# Designing a nanobody against a Ralstonia pentapeptide repeat-containing protein

Target sequence: MRFKGEYFGCDFGDWDDVNVSSVSDCDFSEARMHGCRFLNAEMTGIVMPPWPCFCLNDPSKARDFVMSKPWPKSMGLTLDIYTDTDPECVAIVADASVMADKDKISLDEVRALLKDIPGMRIKG

Starting nanobody, numbered sequentially along the chain: QVQLQESGGGLVEAGGSLRLSCLGSGLTSILSARGWFRQAPGKEREFVASITSGNGYTNYADSVKGRFTISRDNAKNTVYLQMSSLKPEDTAVYYCAGFTFYLGEVWGQGTQVTVSS

Predicted structure:
Amino acid sequence: MRFKGEYFGCDFGDWDDVNVSSVSDCDFSEARMHGCRFLNAEMTGIVMPPWPCFCLNDPSKARDFVMSKPWPKSMGLTLDIYTDTDPECVAIVADASVMADKDKISLDEVRALLKDIPGMRIKG
Amino acid sequence: QVQLQESGGGLVEAGGSLRLSCLGSGLTSILSARGWFRQAPGKEREFVASITSGNGYTNYADSVKGRFTISRDNAKNTVYLQMSSLKPEDTAVYYCAGFTFYLGEVWGQGTQVTVSS
Repeated sequence: MRFKGEYFGCDFGDWDDVNVSSVSDCDFSEARMHGCRFLNAEMTGIVMPPWPCFCLNDPSKARDFVMSKPWPKSMGLTLDIYTDTDPECVAIVADASVMADKDKISLDEVRALLKDIPGMRIKG
Repeated sequence: QVQLQESGGGLVEAGGSLRLSCLGSGLTSILSARGWFRQAPGKEREFVASITSGNGYTNYADSVKGRFTISRDNAKNTVYLQMSSLKPEDTAVYYCAGFTFYLGEVWGQGTQVTVSS
């Protein structure tokens, strides 16, 4: 199933939060996603949107890395929120252009800051 | 619908202390974090401190580390900013903000803090 359009603050997996019967074969390659969580979902076979969207797998496991270094203020708040998730959240998908706009930095700068976070996946 | 109301601002001498409160009302369960920001005359609003709603992870601006402490009282739906060792440079309007998981923002009206030398 291919998803098009914008998905802000959506949850997928455990609950029928969107009109989707299964997330395992979902294609988000044409979607813009921000602040979306995958809860207890099997991520195999899910096609993620490309940059400037990014996917952070197992976000709670990135907490120590996030604490170990400084961040632009809005990115730091966002990463605190993302890493404050329960282990049932197996992935978060977000739009780096939102971060770039809020911190008044380039998308290239945001990508350089994100790329080394444990569990980070960037397509394209 | 979520509303945030600050209180506790005022005039204080340098070296003194002040405690700001941020009372939440309405559907505050949608907030993944609350924080404090401040804006001095002629300057851009700047981050002061934040606390996440889950595990209570805190973060502070370098300019306030060791002097300010953010905390929460979930039973009262209130977030606090304990300010100590205040300096004239801390003079600003202090805003409470709440943030949803998708970075939606809720802001209070602000409370004035004035630190005299």

All structures and binding outcomes here are computed predictions, not experimental measurements.

## Gly104→Tyr

Q: The nanobody's Gly104, in CDR3, makes no lasting target contact. What does tyrosine do there?

A: It is predicted to be harmless, with affinity about the same. Tyrosine also finds no steady partner, which probably explains this. The starting design remains the baseline.

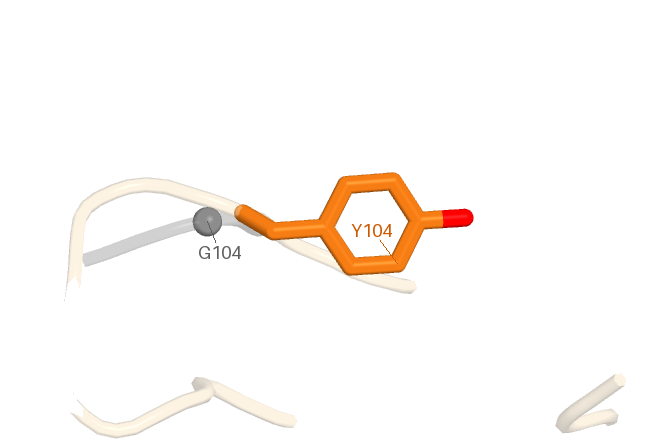
Gly104→Tyr, with the old residue gray and the new orange; target residues, blue elsewhere, are too distant to draw. Only one of the repeated predictions is pictured each time, with dashes for its possible hydrogen bonds; the text follows the consensus of the predictions, so the two can differ.

## Ser32→Thr/Phe101→Ser/Glu105→Tyr

Q: CDR1's Ser32 touches target Ile81. In CDR3, Phe101 nestles among target Gly35, Arg37, Ile81, Tyr82, Thr85 and Ile92, while Glu105 forms a salt bridge with target Lys102. How does replacing all three fare?

A: Predicted affinity is far lower. No reliable binding pose emerges. Losing the phenyl ring is a plausible cause, but the changes cannot be separated.

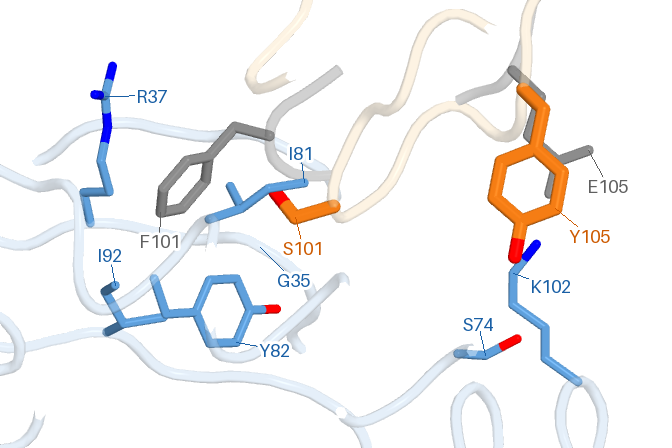
Phe101→Ser/Glu105→Tyr overlaid on the baseline pose, near target Arg37, Ile81, Tyr82 and Lys102.

## Thr52→Asn/Tyr57→Asp/Leu103→Val

Q: In CDR2, Thr52 touches target Asp80 and hydrogen-bonds to Asp84, and Tyr57 rests against target Arg63 and Asp84. CDR3's Leu103 meets target Thr78 and Lys102. What follows from changing them?

A: The variant is predicted to bind far worse, and its placement is uncertain. One possible contributor is repulsion between the new aspartate and target Asp84.

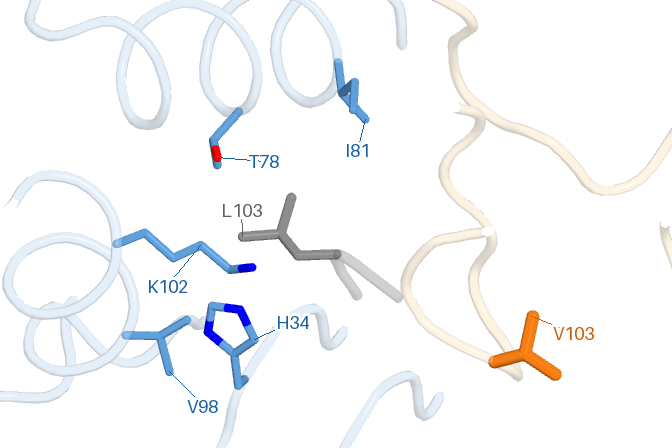
Leu103→Val overlaid on the baseline pose, near target Thr78, Ile81 and Lys102.

## Thr100→Arg/Phe101→Tyr/Tyr102→His

Q: Along CDR3, Thr100 grazes target Ile81, Phe101 fills the patch around it, and Tyr102 touches target Gly9. How does a more polar stretch fare?

A: It is predicted to be very harmful. With no dependable pose, contacts cannot show which change is responsible.

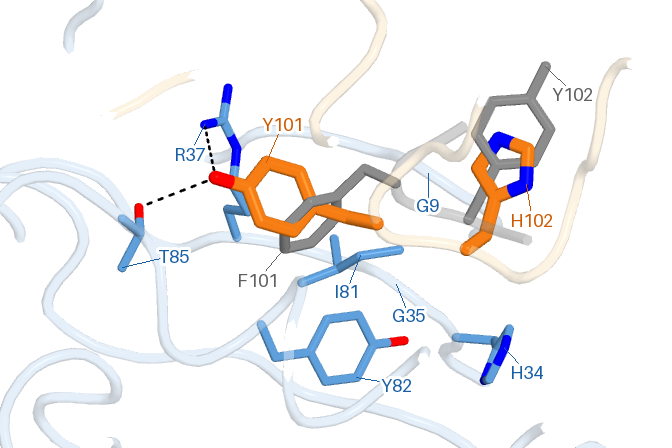
Phe101→Tyr/Tyr102→His near target Gly9, Gly35, Arg37 and Ile81.

## Thr52→Glu

Q: Thr52 sits against target Asp80 and Asp84. What happens with glutamate there?

A: Predicted affinity is much lower, and the complex is poorly defined. A longer, negative side chain probably crowds and repels these aspartates.

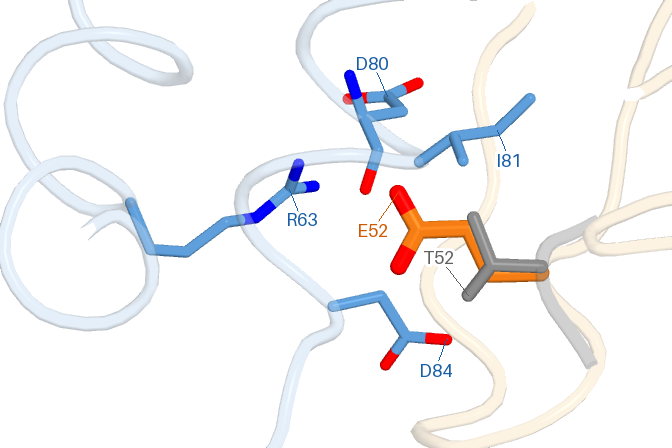
Thr52→Glu overlaid on the baseline pose, near target Arg63, Asp80 and Asp84.

## Ser50→Asn/Phe99→Val/Glu105→Ala

Q: CDR2's Ser50 brushes target Leu77 and Asp80, CDR3's Phe99 leans on that leucine, and Glu105 pairs with target Lys102. What do these replacements do?

A: Together they are predicted to be very harmful, leaving no trustworthy pose. Reduced hydrophobic packing and the missing charge could both contribute.

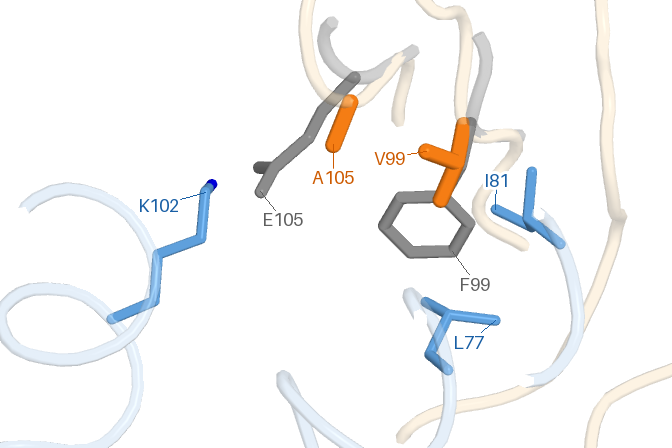
Phe99→Val/Glu105→Ala overlaid on the baseline pose, near target Leu77, Ile81 and Lys102.

## Ser53→Gly/Gly54→Asp/Phe101→Trp

Q: In CDR2, Ser53 skims target Asp84, and Gly54's backbone hydrogen-bonds to it. What if both change while Phe101, against target Ile81 and Tyr82, grows?

A: This variant is predicted to bind much worse. Its pose is unresolved, but aspartate may be repelled by the acidic surface, and tryptophan may be too bulky.

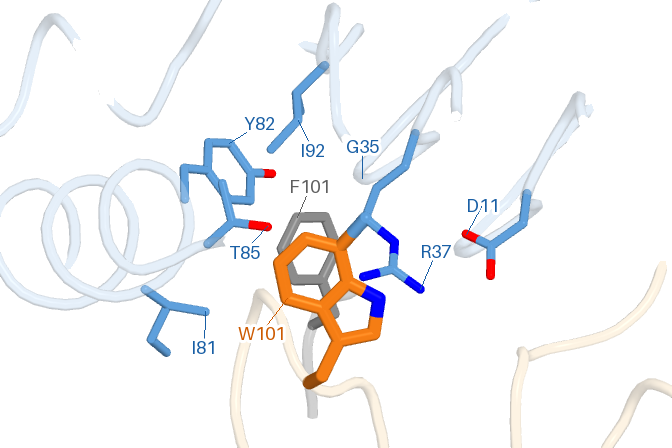
Phe101→Trp near target Arg37, Ile81, Tyr82 and Ile92.

## Ser32→Glu

Q: Ser32 lies against target Ile81. How does glutamate compare?

A: Predicted affinity is far lower, with no convincing pose. A larger, charged group likely fits poorly against the hydrophobic isoleucine.

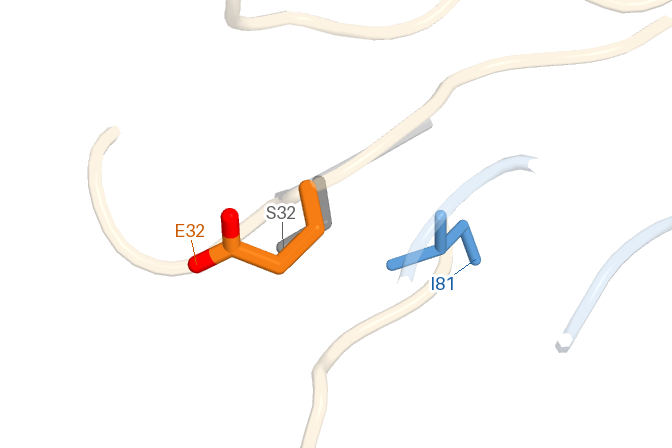
Ser32→Glu beside target Ile81.

## Ala33→Leu/Thr52→Asp/Asn55→Leu

Q: CDR1's Ala33 touches target Ile81, while CDR2's Thr52 and Asn55 hydrogen-bond to target Asp84. What is the effect of replacing them?

A: The combination is predicted to be very harmful. The model cannot place it reliably, though losing side-chain hydrogen-bond donors for target Asp84 may contribute.

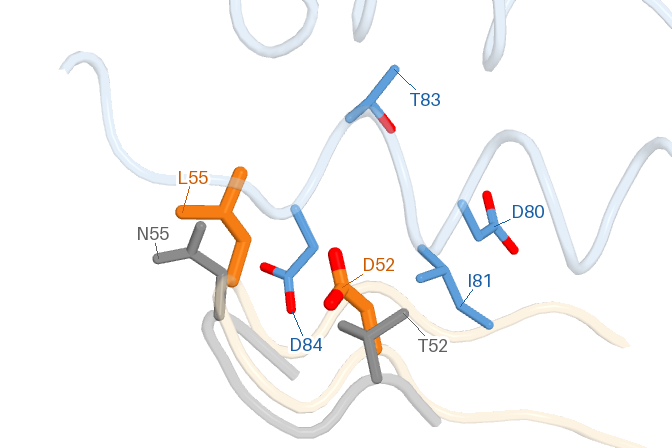
Thr52→Asp/Asn55→Leu overlaid on the baseline pose, near target Asp80 and Asp84.

## Phe101→Tyr

Q: Phe101's target partners include Ile81, Tyr82, Thr85 and Ile92. What does adding just a hydroxyl do?

A: The nanobody is predicted to bind far worse. Tyrosine keeps target Gly35, Arg37, Ile81 and Tyr82 and hydrogen-bonds to Ile81's backbone, but loses Thr85 and Ile92. Accommodating the hydroxyl may pull the ring out of a snug fit.

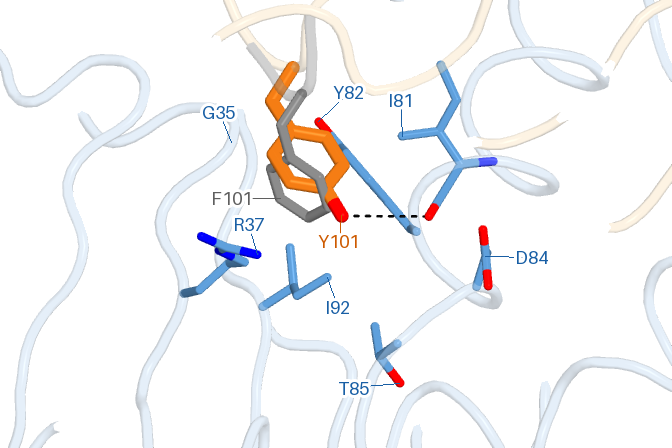
Phe101→Tyr near target Ile81, Tyr82, Thr85 and Ile92.

## Ser50→Lys

Q: Ser50 makes only glancing contact with target Leu77 and Asp80. How does lysine fare?

A: It is predicted to be very harmful and yields no clear pose. Despite the nearby negative charge, there may be too little room for lysine.

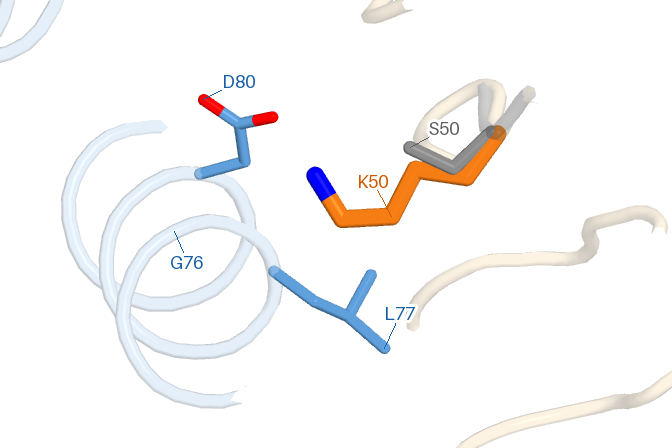
Ser50→Lys overlaid on the baseline pose, near target Gly76, Leu77 and Asp80.

## Gly54→Lys

Q: Gly54 holds target Asp84 through a backbone hydrogen bond. What does lysine do here?

A: Predicted affinity is higher, and this variant becomes the baseline. Lys54 keeps that bond, lies along target Asp84, Thr85 and Asp86, and forms a salt bridge with Asp86. The nanobody's Ser53 also gains a backbone hydrogen bond to target Asp84. Positive charge appears to complement this acidic stretch.

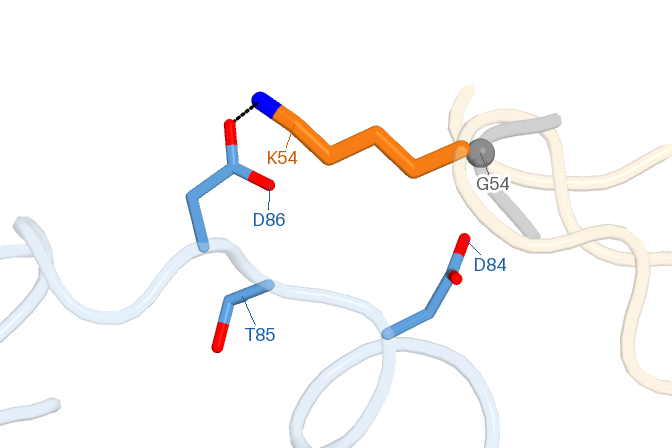
Gly54→Lys near target Asp84, Thr85 and Asp86.

## Phe99→Arg/Phe101→Leu/Leu103→His

Q: Phe99 contacts target Leu77, Phe101 the patch around target Ile81, and Leu103 target Thr78 and Lys102. What comes of changing this CDR3 face?

A: Predicted affinity is far lower than the new baseline's. The pose is uncertain, but removing both phenyl rings plausibly weakens hydrophobic packing.

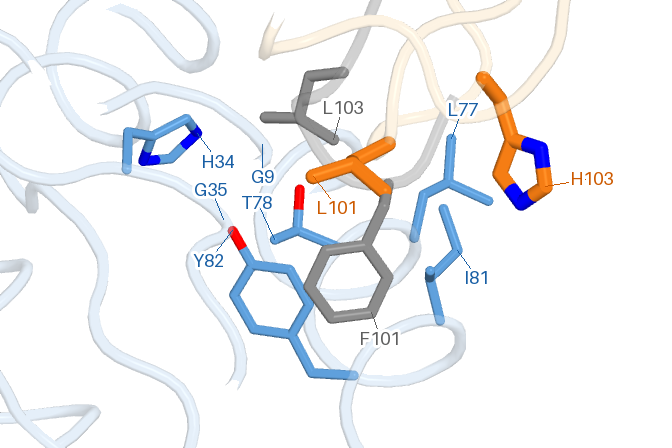
Phe101→Leu/Leu103→His near target Leu77, Thr78, Ile81 and Tyr82.

## Thr52→His/Gly56→Arg/Phe101→His

Q: Thr52 hydrogen-bonds to target Asp84, CDR2's Gly56 just reaches it, and Phe101 sits against target Ile81 and its neighbours. How do histidines and arginine fare?

A: The variant is predicted to bind much worse and lacks a reliable pose. Bulk at position 52 or polarity at 101 could be responsible.

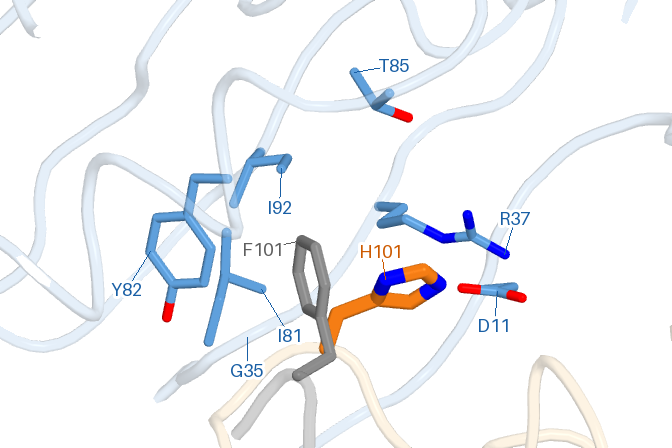
Phe101→His near target Arg37, Ile81, Tyr82 and Ile92.

## Tyr57→His

Q: Tyr57 rests on target Arg63 and Asp84. What does a smaller ring do?

A: The change is predicted to be very harmful. Histidine hydrogen-bonds to both residues but packs only against Arg63. Elsewhere in the nanobody, Asn55 gains packing against target Asp84, while Ser53 loses its bond to it. The new bonds apparently cannot replace tyrosine's broader surface.

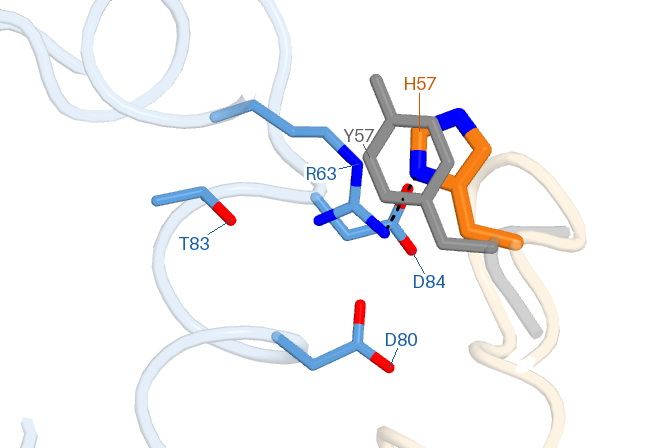
Tyr57→His near target Arg63, Asp80, Thr83 and Asp84.

## Thr28→Ile/Asn55→His/Leu103→Gly

Q: CDR1's Thr28 has no steady target partner, Asn55 hydrogen-bonds to target Asp84, and Leu103 touches target Thr78 and Lys102. What is the combined effect?

A: This variant is predicted to bind better and becomes the baseline, retaining Lys54. His55 keeps the bonds to target Asp84, adds others to its backbone and to Asp86, and packs against both. Gly103 trades side-chain packing for a backbone hydrogen bond to target Lys102, while the nanobody's Ile28 stays unengaged. His55 looks a likely contributor, but no variant isolates it.

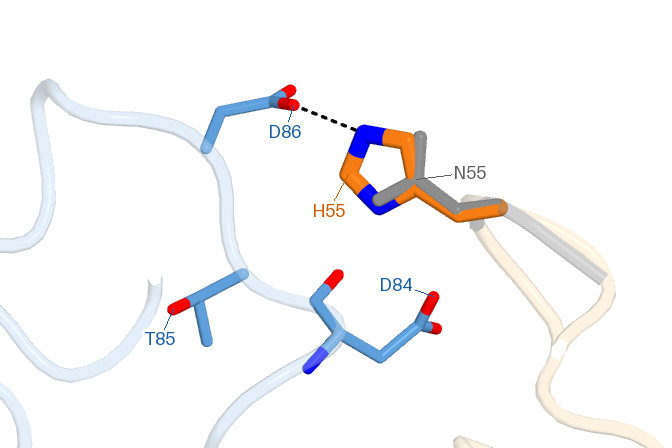
Asn55→His near target Asp84, Thr85 and Asp86.

## Tyr57→Gln

Q: Tyr57 still lies against target Arg63 and Asp84. How does a flexible amide compare?

A: Predicted affinity is lower, so tyrosine stays. Glutamine hydrogen-bonds to target Arg63, Asp80, Thr83 and the Asp84 backbone, and touches Arg63 and Met67. The nanobody's His55 gains contact with target Arg63 but loses its bond to Asp84's backbone, and Phe101 loses target Thr85. As with histidine, extra hydrogen bonds seem not to make up for tyrosine's packing.

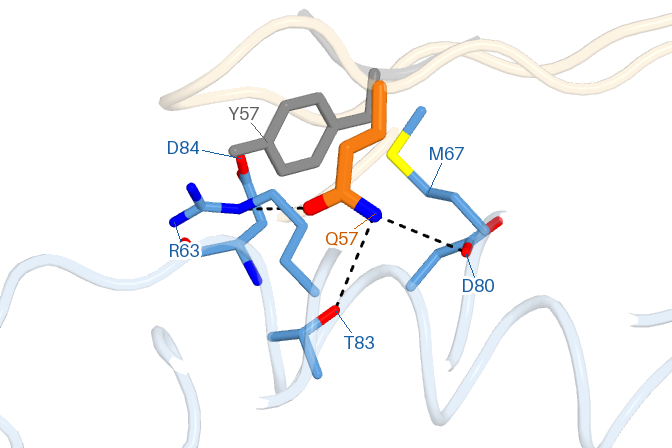
Tyr57→Gln near target Arg63, Met67, Asp80, Thr83 and Asp84.

## Thr28→Ile/Gly54→Lys/Asn55→His/Leu103→Gly

The best design carries these four changes and is predicted to bind far better than the start. In its confidently modelled interface, Lys54 forms salt bridges with target Asp86 and Glu88.

Final sequence: QVQLQESGGGLVEAGGSLRLSCLGSGLISILSARGWFRQAPGKEREFVASITSKHGYTNYADSVKGRFTISRDNAKNTVYLQMSSLKPEDTAVYYCAGFTFYGGEVWGQGTQVTVSS

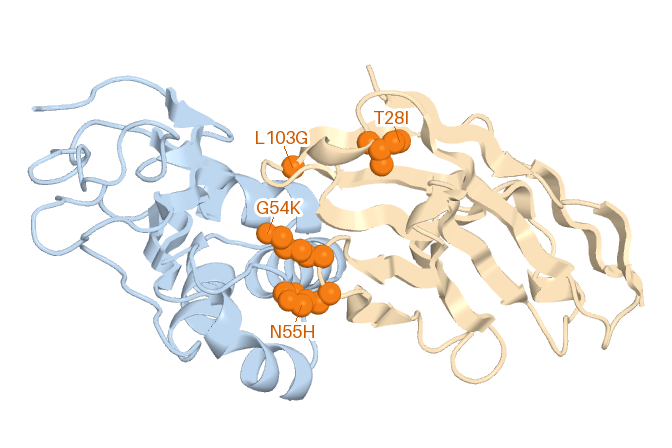
The final complex, with the target pale blue, the nanobody pale orange and side chains that differ from the start as orange spheres.

## What this target wants

The predictions favor a CDR2 that offers hydrogen-bond donors and well-placed positive charge to target Asp80, Asp84, Asp86 and Glu88. On the nanobody, that means compact Thr52, Lys54 and probably His55, with Tyr57 supplying packing. They also favor keeping Phe101 against target Ile81, Tyr82 and Ile92, a small, uncharged residue at nanobody position 32 and, less certainly, Ala33 and Phe99.

The predictions disfavor glutamate at nanobody positions 32 and 52, lysine at 50, and even an added hydroxyl at 101. Extra hydrogen bonds at 57 or 101 appear a poor trade for the original rings' fit.